Scientist: The target is the tRNA threonylcarbamoyladenosine biosynthesis protein TsaE from Criibacterium bergeronii.
Target sequence: MKIVLKNELETSDFGQQLANLVQIPSCIALVGEMGSGKTVLTRNFIKAIANQDDVASPTFNIVNEYNFDGKKIYHFDFYRLESENELYNVGFDEYITNKKAITIIEWADKFPDILPKEKIVIQFEKQNDLRILQITSSQKNSETFYSKLKELAYYTDL
Starting binder, 84 residues: MPELSLDELIEALRDAKDHEERYQVLRQIKENNDAEEAARALYEAYQETDDPEEKEVYRTAIMYLYQFGDLSDAIRELIDLIDQ

The predicted pose of the binder on its target:
């Protein structure tokens, strides 16, 4: 499924709308070049769910955790990681199997083999000022997720 | 190194003292066993216990095999029934 975002404000708004569409548990894998909008989307997604004012990509702690309503958001950024072993050492597979959590991963394609079977993949592409999102879901009930995406103002056929 | 049987690994999973030991056992179950056979044995263990903590351990193990193992999509529906 393809979504076209005209500017950073639309990327921010989409991050907030996505927060209303995902189920718990979910894994969201973000893929795309630097400056494509992954962090902007992530920041607004987390703000919408956890009401956090200061959201930043993890630096020294491989993962940042946010709490909301007895559930968790796990924010990973694979950009600076050297190997999959760093993820195994912090128990990435434990984070993924938490039934009360949403996991969102920037630069997820750096270690594609570590990702779970069920996930939402968002591929970012820059075209001048536009951001084109290709969204693929391997989750149970992906049809419901796609139907809700089609109701958004950014949806484009093809 | 001695290779634990599936029954021995499920017992070790139940008796694990922390999350790190539990996930080390889970990785061994995944790596050394047929995923459907392991999932069926874990589901039997799930049905046989009345302890909510043990039930959660077995449920998490089946989900682990689904997400990271070669477990078929048909078994995903079983996980949903367990979660109800």
């Amino acid at each position: 499924m393809k979504i076209v975002l005209k500017n950073e404000l639309e990327t921010s708004d989409f991050g907030q709308q996505l927060a209303n569409l995902v189920q718990i548990p979910s894994c969201i894998a973000l893929v795309g070049e630097m400056g494509s909008g992954k962090t902007v989307l992530t920041r607004n997604f987390i703000k919408a769910i956890a009401n956090q004012d200061d959201v930043a990509s993890p630096t020294f702690n491989i993962v940042n955790e946010y709490n909301f309503d007895g559930k968790k958001i796990y924010h990973f950024d694979f950009y600076r990681l050297e190997s999959e072993n760093e993820l195994y050492n912090v128990g990435f597979d434990e984070y993924i199997t938490n039934k009360k959590a949403i996991t969102i991963i920037e630069w997820a394609d750096k270690f594609p083999d570590i990702l779970p079977k069920e996930k939402i993949v968002i591929q970012f592409e820059k075209q001048n000022d536009l951001r084109i999102l290709q969204i693929t879901s391997s989750q149970k009930n992906s049809e419901t997720f796609y139907s809700k995406l089609k109701e958004l103002a950014y949806y484009t056929d093809l | 190194m001695p290779e634990l049987s599936l029954d021995e690994l499920i017992e070790a999973l139940r008796d694990a003292k922390d999350h790190e030991e539990r996930y080390q056992v889970l990785r061994q179950i995944k790596e050394n066993n047929d995923a459907e056979e392991a999932a069926r044995a874990l589901y039997e263990a799930y049905q046989e216990t009345d302890d909510p903590e043990e039930k959660e351990v077995y449920r998490t193990a089946i989900m682990y095999l689904y997400q990271f193992g070669d477990l078929s999509d048909a078994i995903r529906e079983l996980i949903d029934l367990i979660d109800q």
Structures and outcomes alike are computed, the effects being judged at the binding interface of predicted complexes; none is measured. First candidate: is Asn33 to Gly, in a loop of the binder, a favourable change for binding the target?

Colleague: No, it is predicted to be unfavourable, so the starting design stays the best so far. Asn33 has no steady contact with the target, and with Gly33 the predictions settle on no dependable placement of the binder. Glycine is the most flexible residue, so the loop may hold its shape less well.

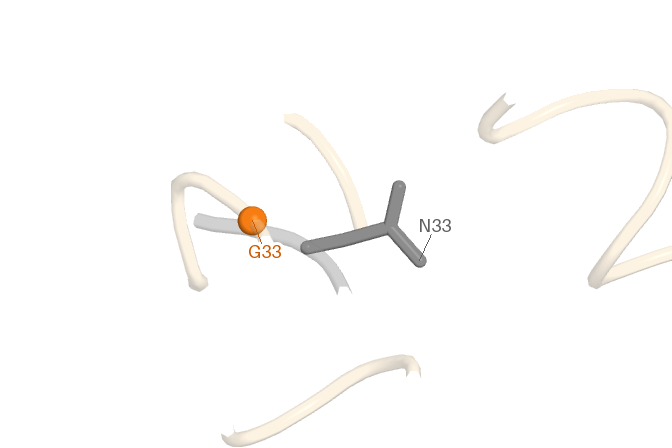
Asn33 to Gly, with the old side chain gray and the new one orange; target residues would be blue, but none is close enough to be drawn. The close-ups each come from a single predicted structure, whose polar contacts are dashed; the text follows the consensus of the predictions, so the two can differ.

Scientist: Next, a double replacement in helix 2: Gln24 to Phe and Leu26 to Lys. Would the pair likely compromise the hold of the binder on the target?

Colleague: Unlikely; the predicted hold tightens, and both replacements are carried forward. Neither Gln24 nor Leu26 steadily touches the target, and Phe24 doesn't either. Lys26, however, forms salt bridges with the target's Asp93 and Glu94. A positive charge facing two acids is a plausible source of the gain, though the two replacements are never separated.

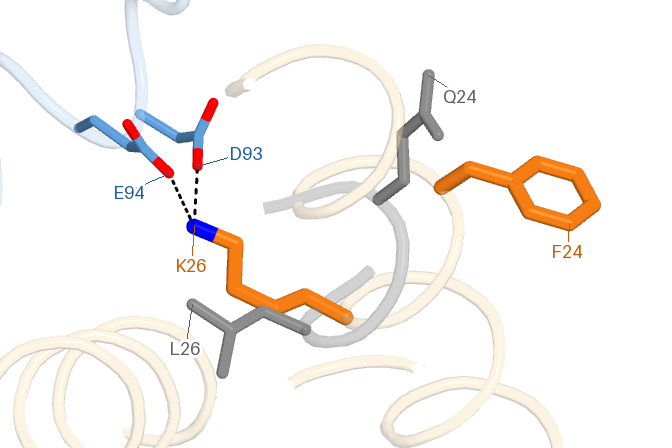
Gln24 to Phe and Leu26 to Lys, with the target's Asp93 and Glu94.

Scientist: On that new best design, Phe68 to Tyr, in helix 4. Compared with the best design so far, has binding to the target improved?

Colleague: No, predicted binding is on a par, and Phe68 stays. Phe68 packs against the target's Asp93, Ile96, Leu115 and Pro116. Tyr68 keeps all of that, reaches Ile114 and adds a hydrogen bond to that residue's backbone. Elsewhere, Tyr66 loses its contacts with Lys117, which may offset the gain.

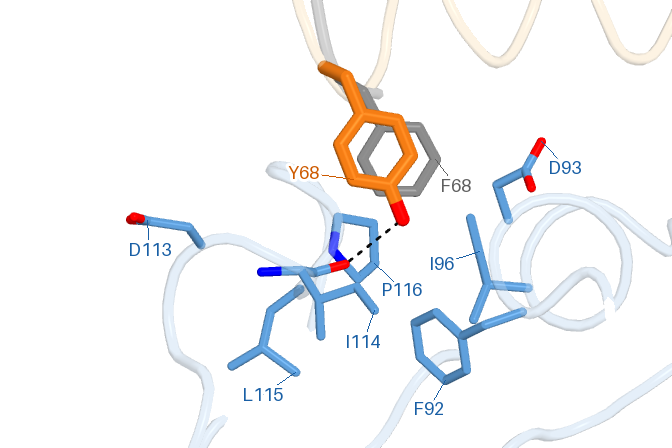
Phe68 to Tyr, with target residues including Asp93, Ile96, Ile114, Leu115 and Pro116.

Scientist: Two positions earlier in helix 4, is Tyr66 to Asn a favourable change?

Colleague: No, it is strongly unfavourable by prediction, and Tyr66 stays. Its ring packs on the target's Lys117 and Glu118, its side chain hydrogen-bonds to Glu118, and its backbone hydrogen-bonds to Lys117. With Asn66 the model finds no reliable way to dock the binder. Asparagine is polar but small and has no ring, so it probably can't replace that packing.

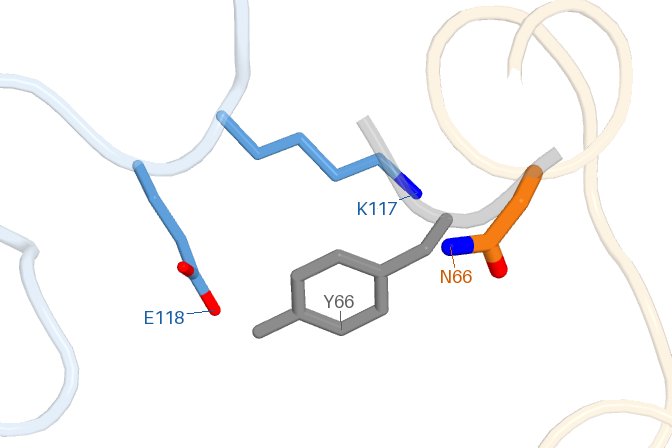
Tyr66 to Asn, with the target's Lys117 and Glu118.

Scientist: Another pair: Glu20 to Phe in helix 2 and Gln67 to His in helix 4. Would they likely compromise the hold?

Colleague: Yes, the hold is predicted to weaken, and neither is kept. Glu20 only grazes the target's Asn89, whereas Phe20 packs on Tyr88. Gln67 packs on Pro116 and Glu118, and its side chain hydrogen-bonds to Glu118 and to the backbone of Lys117 and Glu118. His67 keeps only the backbone-to-backbone bond with Lys117 and packs on Thr97 instead. The lost hydrogen bonds may outweigh the new packing, but the pair can't be untangled.

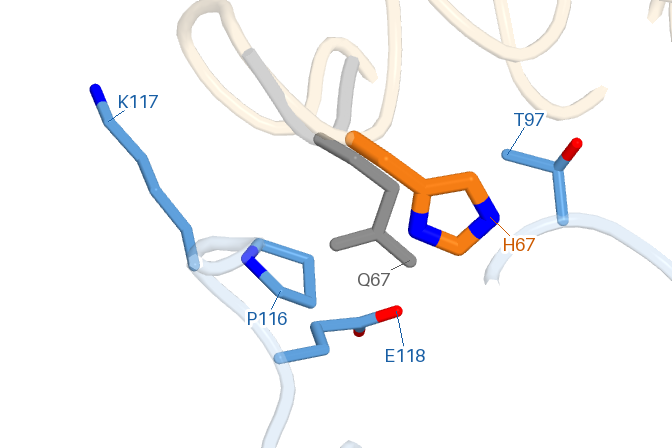
Glu20 to Phe and Gln67 to His, with the target's Thr97, Pro116, Lys117 and Glu118 drawn around position 67.

Scientist: Now Gly69 to Asp, in the loop after helix 4, together with Asp83 to Met in helix 5. Has binding improved on the best design so far?

Colleague: No, predicted binding declines sharply, and both are dropped. Gly69 lies just within reach of the target's Lys117, and Asp83 just within reach of Lys99. The double variant has no trustworthy docked position, so its new contacts can't be read. Methionine does remove a negative charge near a lysine, but which replacement does the damage is unknown.

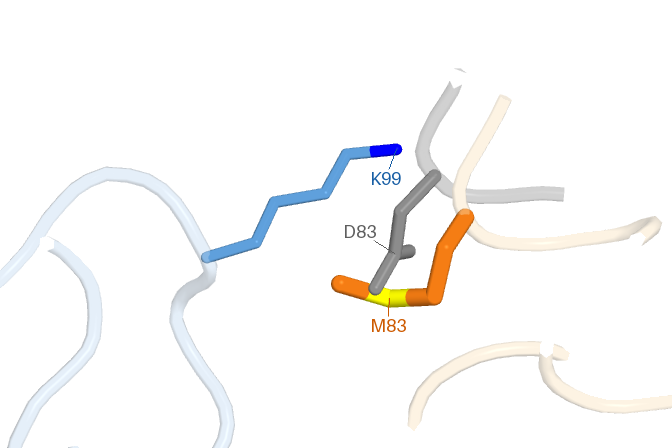
Gly69 to Asp and Asp83 to Met, with the target's Lys99 drawn near position 83.

Scientist: Also in helix 5, is Asp80 to Trp favourable?

Colleague: Neutral by prediction, neither favourable nor harmful, so Asp80 stays. It packs on the target's Lys140 and forms a salt bridge with it; Trp80 only brushes that lysine. Losing the charge pair costs little overall, which suggests this contact is peripheral.

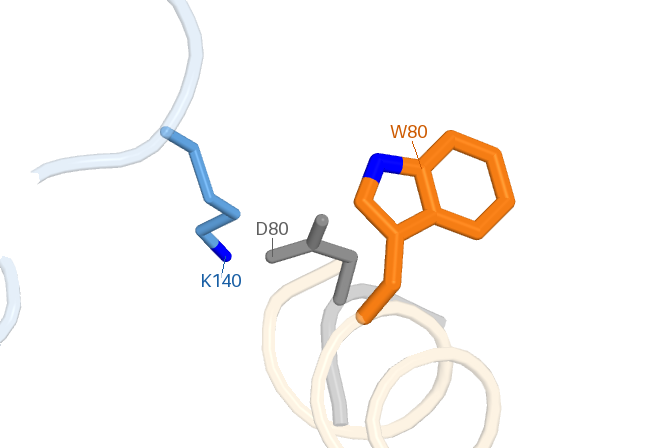
Asp80 to Trp, with the target's Lys140.

Scientist: Back in helix 2, Glu20 to Asp keeps the charge but shortens the side chain. Would it likely compromise the hold?

Colleague: Yes, the predicted hold is weaker, and Glu20 stays. The binder is also placed differently on the target: Asp20 now forms a salt bridge with Lys110, where Glu20 had only a light contact with Asn89. The contacts don't show why so small a replacement moves the binder.

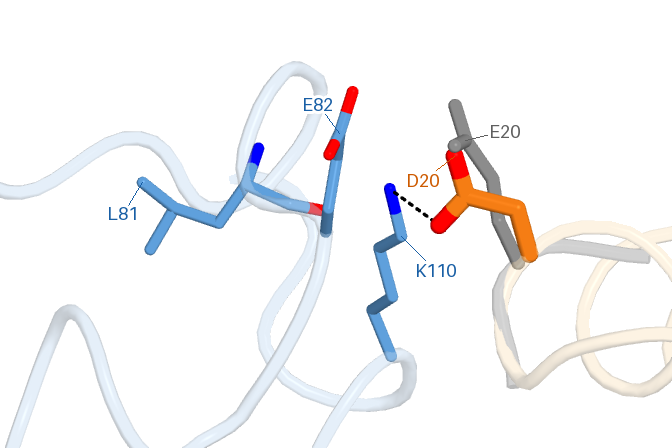
Glu20 to Asp, with the old binder laid onto the new pose and the target's Leu81, Glu82 and Lys110 drawn.

Scientist: Arg22 to Asn in helix 2, with Tyr66 to Val in helix 4: is binding improved over the best design so far?

Colleague: No, it is predicted to be far worse, and both are rejected. Arg22 forms a salt bridge with the target's Glu94, which uncharged asparagine can't. Valine lacks the ring and hydroxyl that Tyr66 uses at Lys117 and Glu118. No confident placement emerges, and the two losses can't be weighed separately.

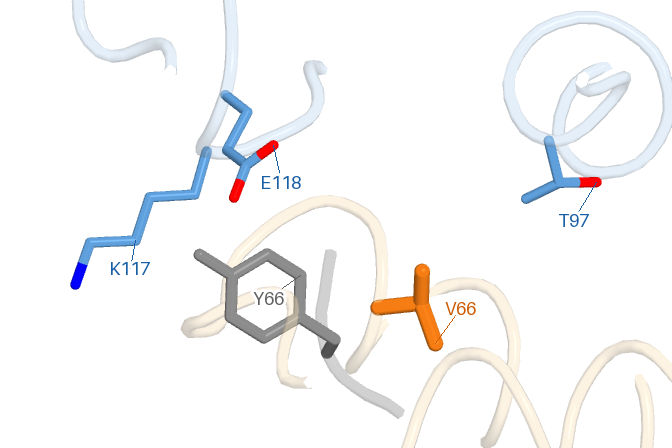
Arg22 to Asn and Tyr66 to Val, with the target's Thr97, Lys117 and Glu118 drawn around position 66.

Scientist: Gln67 to Tyr, this time on its own. Is it favourable?

Colleague: No, strongly unfavourable in the predictions, so Gln67 stays. Its side chain makes several hydrogen bonds along the target's Lys117 and Glu118. Tyrosine is bulkier and lacks the amide group, so it probably can't fit that role; the model gives it no convincing docked position.

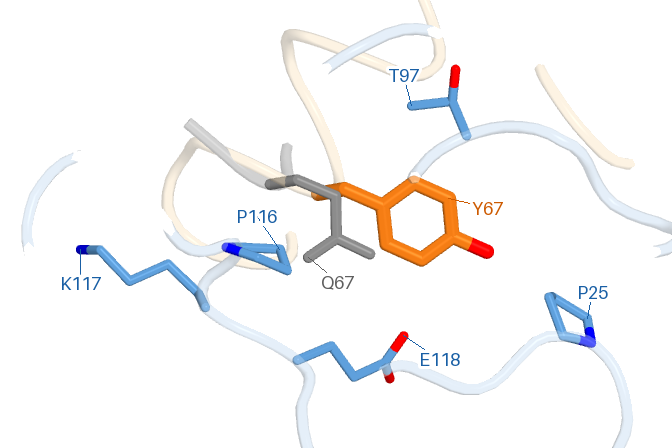
Gln67 to Tyr, with target residues including Thr97, Pro116, Lys117 and Glu118.

Scientist: Lys26 to Arg retains the positive charge. Would it likely compromise the hold?

Colleague: Yes, severely, by prediction, and Lys26 stays. Lys26 pairs with the target's Asp93 and Glu94, and arginine could in principle do the same, yet the binder's placement becomes uncertain. Charge alone doesn't explain the result; arginine's larger, flatter end group may fit less well.

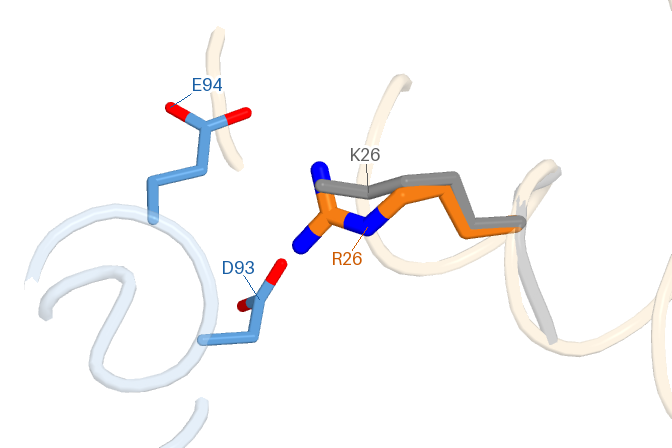
Lys26 to Arg, with the variant laid onto the earlier design's pose and the target's Asp93 and Glu94 drawn.

Scientist: Arg22 to Tyr along with Tyr66 to Gln. Has binding improved?

Colleague: No, predicted binding falls far below the best design so far, which is unchanged. Tyr22 carries no charge to pair with the target's Glu94, and Gln66 has no ring to pack on Lys117 and Glu118. Either loss could contribute, and again no dependable pose appears.

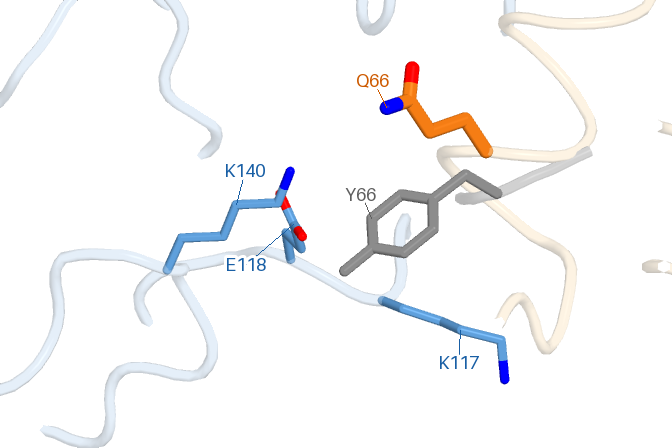
Arg22 to Tyr and Tyr66 to Gln, with the target's Lys117, Glu118 and Lys140 drawn around position 66.

Scientist: Tyr66 to Arg, combined with Phe68 to Tyr: is that favourable?

Colleague: No, unfavourable by prediction, and neither is adopted. Arg66 forms a salt bridge with the target's Glu118 but loses the packing there and on Lys117. Tyr68 again hydrogen-bonds to the backbone of Ile114. Since Phe68 to Tyr alone is about neutral, the arginine is the likelier problem, perhaps because it brings a positive charge near Lys117.

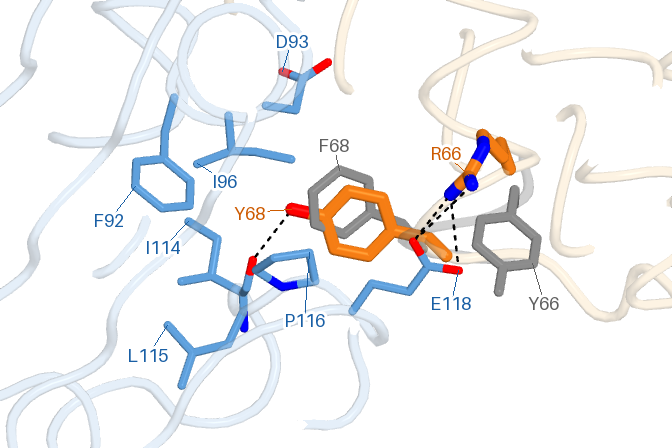
Tyr66 to Arg and Phe68 to Tyr, with target residues including Asp93, Ile114, Pro116 and Glu118.

Scientist: His19 to Pro, near the start of helix 2. Would it likely compromise the hold?

Colleague: Unlikely; the predicted hold tightens by a large margin, and Pro19 is carried forward. His19 hydrogen-bonds to the backbone of the target's Asn89 and packs on Val90 and Gly91, while Pro19 touches that region only lightly. Glu20 now packs on Tyr88 and Asn89. These contacts don't account for so large a gain; proline, which suits the first turn of a helix, may steady the binder itself.

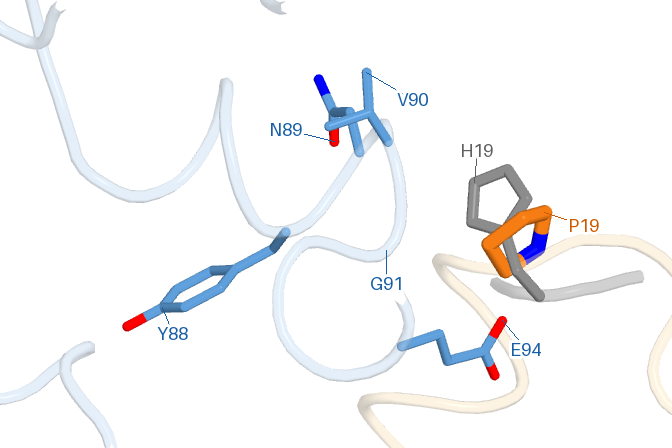
His19 to Pro, with the target's Tyr88, Asn89, Val90, Gly91 and Glu94.

Scientist: On the design with Pro19, Glu44 to Arg in helix 3 and Ser72 to Pro in a loop. Has binding improved?

Colleague: No, predicted binding declines, and both are left out. None of the four side chains, old or new, steadily touches the target. Contacts elsewhere shift both ways: Tyr66 regains Lys117, while Glu20 loses Tyr88. The contacts leave the decline unexplained.

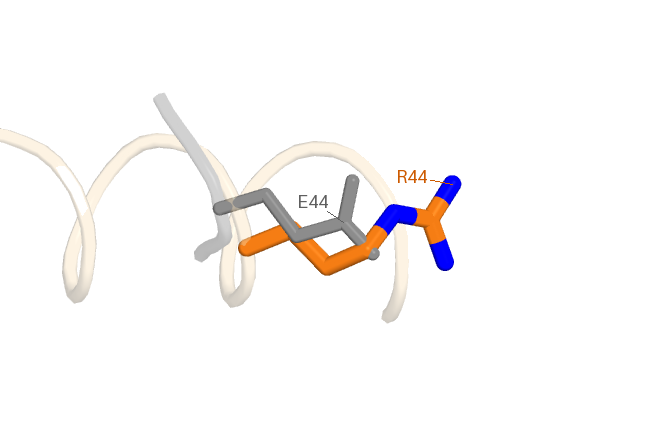
Glu44 to Arg and Ser72 to Pro, drawn at position 44, where no target residue is close enough to be shown.

Scientist: Last candidate: Glu20 to Ala with Phe68 to Tyr. Is the pair favourable?

Colleague: Yes, favourable by prediction, and both are carried forward. Ala20 still packs on the target's Asn89 but gives up Tyr88. Tyr68 packs on Asp93, Ile114, Leu115 and Pro116, and hydrogen-bonds to the backbone of Ile114. Tyrosine suits a spot offering both greasy surface and a polar backbone, but it was neutral alone in an earlier background, so the credit stays shared.

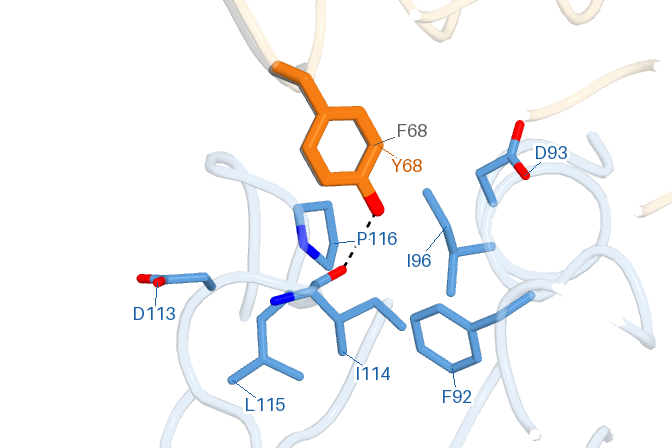
Glu20 to Ala and Phe68 to Tyr, with target residues including Asp93, Ile114, Leu115 and Pro116 drawn around position 68.

Scientist: Which design is the best overall, then?

Colleague: This last one, with a predicted hold far stronger than the starting design's. It carries Pro19, Ala20, Phe24, Lys26 and Tyr68.
Final binder: MPELSLDELIEALRDAKDPAERYFVKRQIKENNDAEEAARALYEAYQETDDPEEKEVYRTAIMYLYQYGDLSDAIRELIDLIDQ

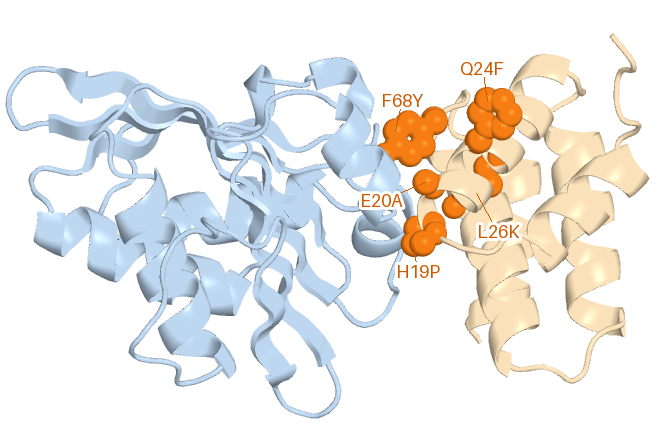
The whole final complex, with the target pale blue, the binder pale orange, and the side chains that differ from the start as orange spheres.

Scientist: What does this target want from a binder?

Colleague: The predictions favor three things. First, positive charge from helix 2 toward the target's Asp93 and Glu94: lysine at 26, where even arginine does badly, and probably arginine at 22, though that position is only ever changed alongside Tyr66.

Second, a close fit from helix 4 along Lys117 and Glu118. Position 66 wants tyrosine: asparagine alone is far worse, and valine, glutamine and arginine fail in combinations. Position 67 wants glutamine for its hydrogen bonds: tyrosine alone is far worse, and histidine does poorly in a pair.

Third, an aromatic ring at 68 against Ile114, Leu115 and Pro116. Phenylalanine and tyrosine both serve, and tyrosine adds a hydrogen bond.

At the start of helix 2, proline at 19 is strongly favored. Alanine at 20 appears in the best design, while aspartate there is worse. Asp80 looks replaceable. Avoid glycine at 33, and be wary of changing Gly69 and Asp83 together, or Glu44 and Ser72 together: positions with little or no contact can still matter.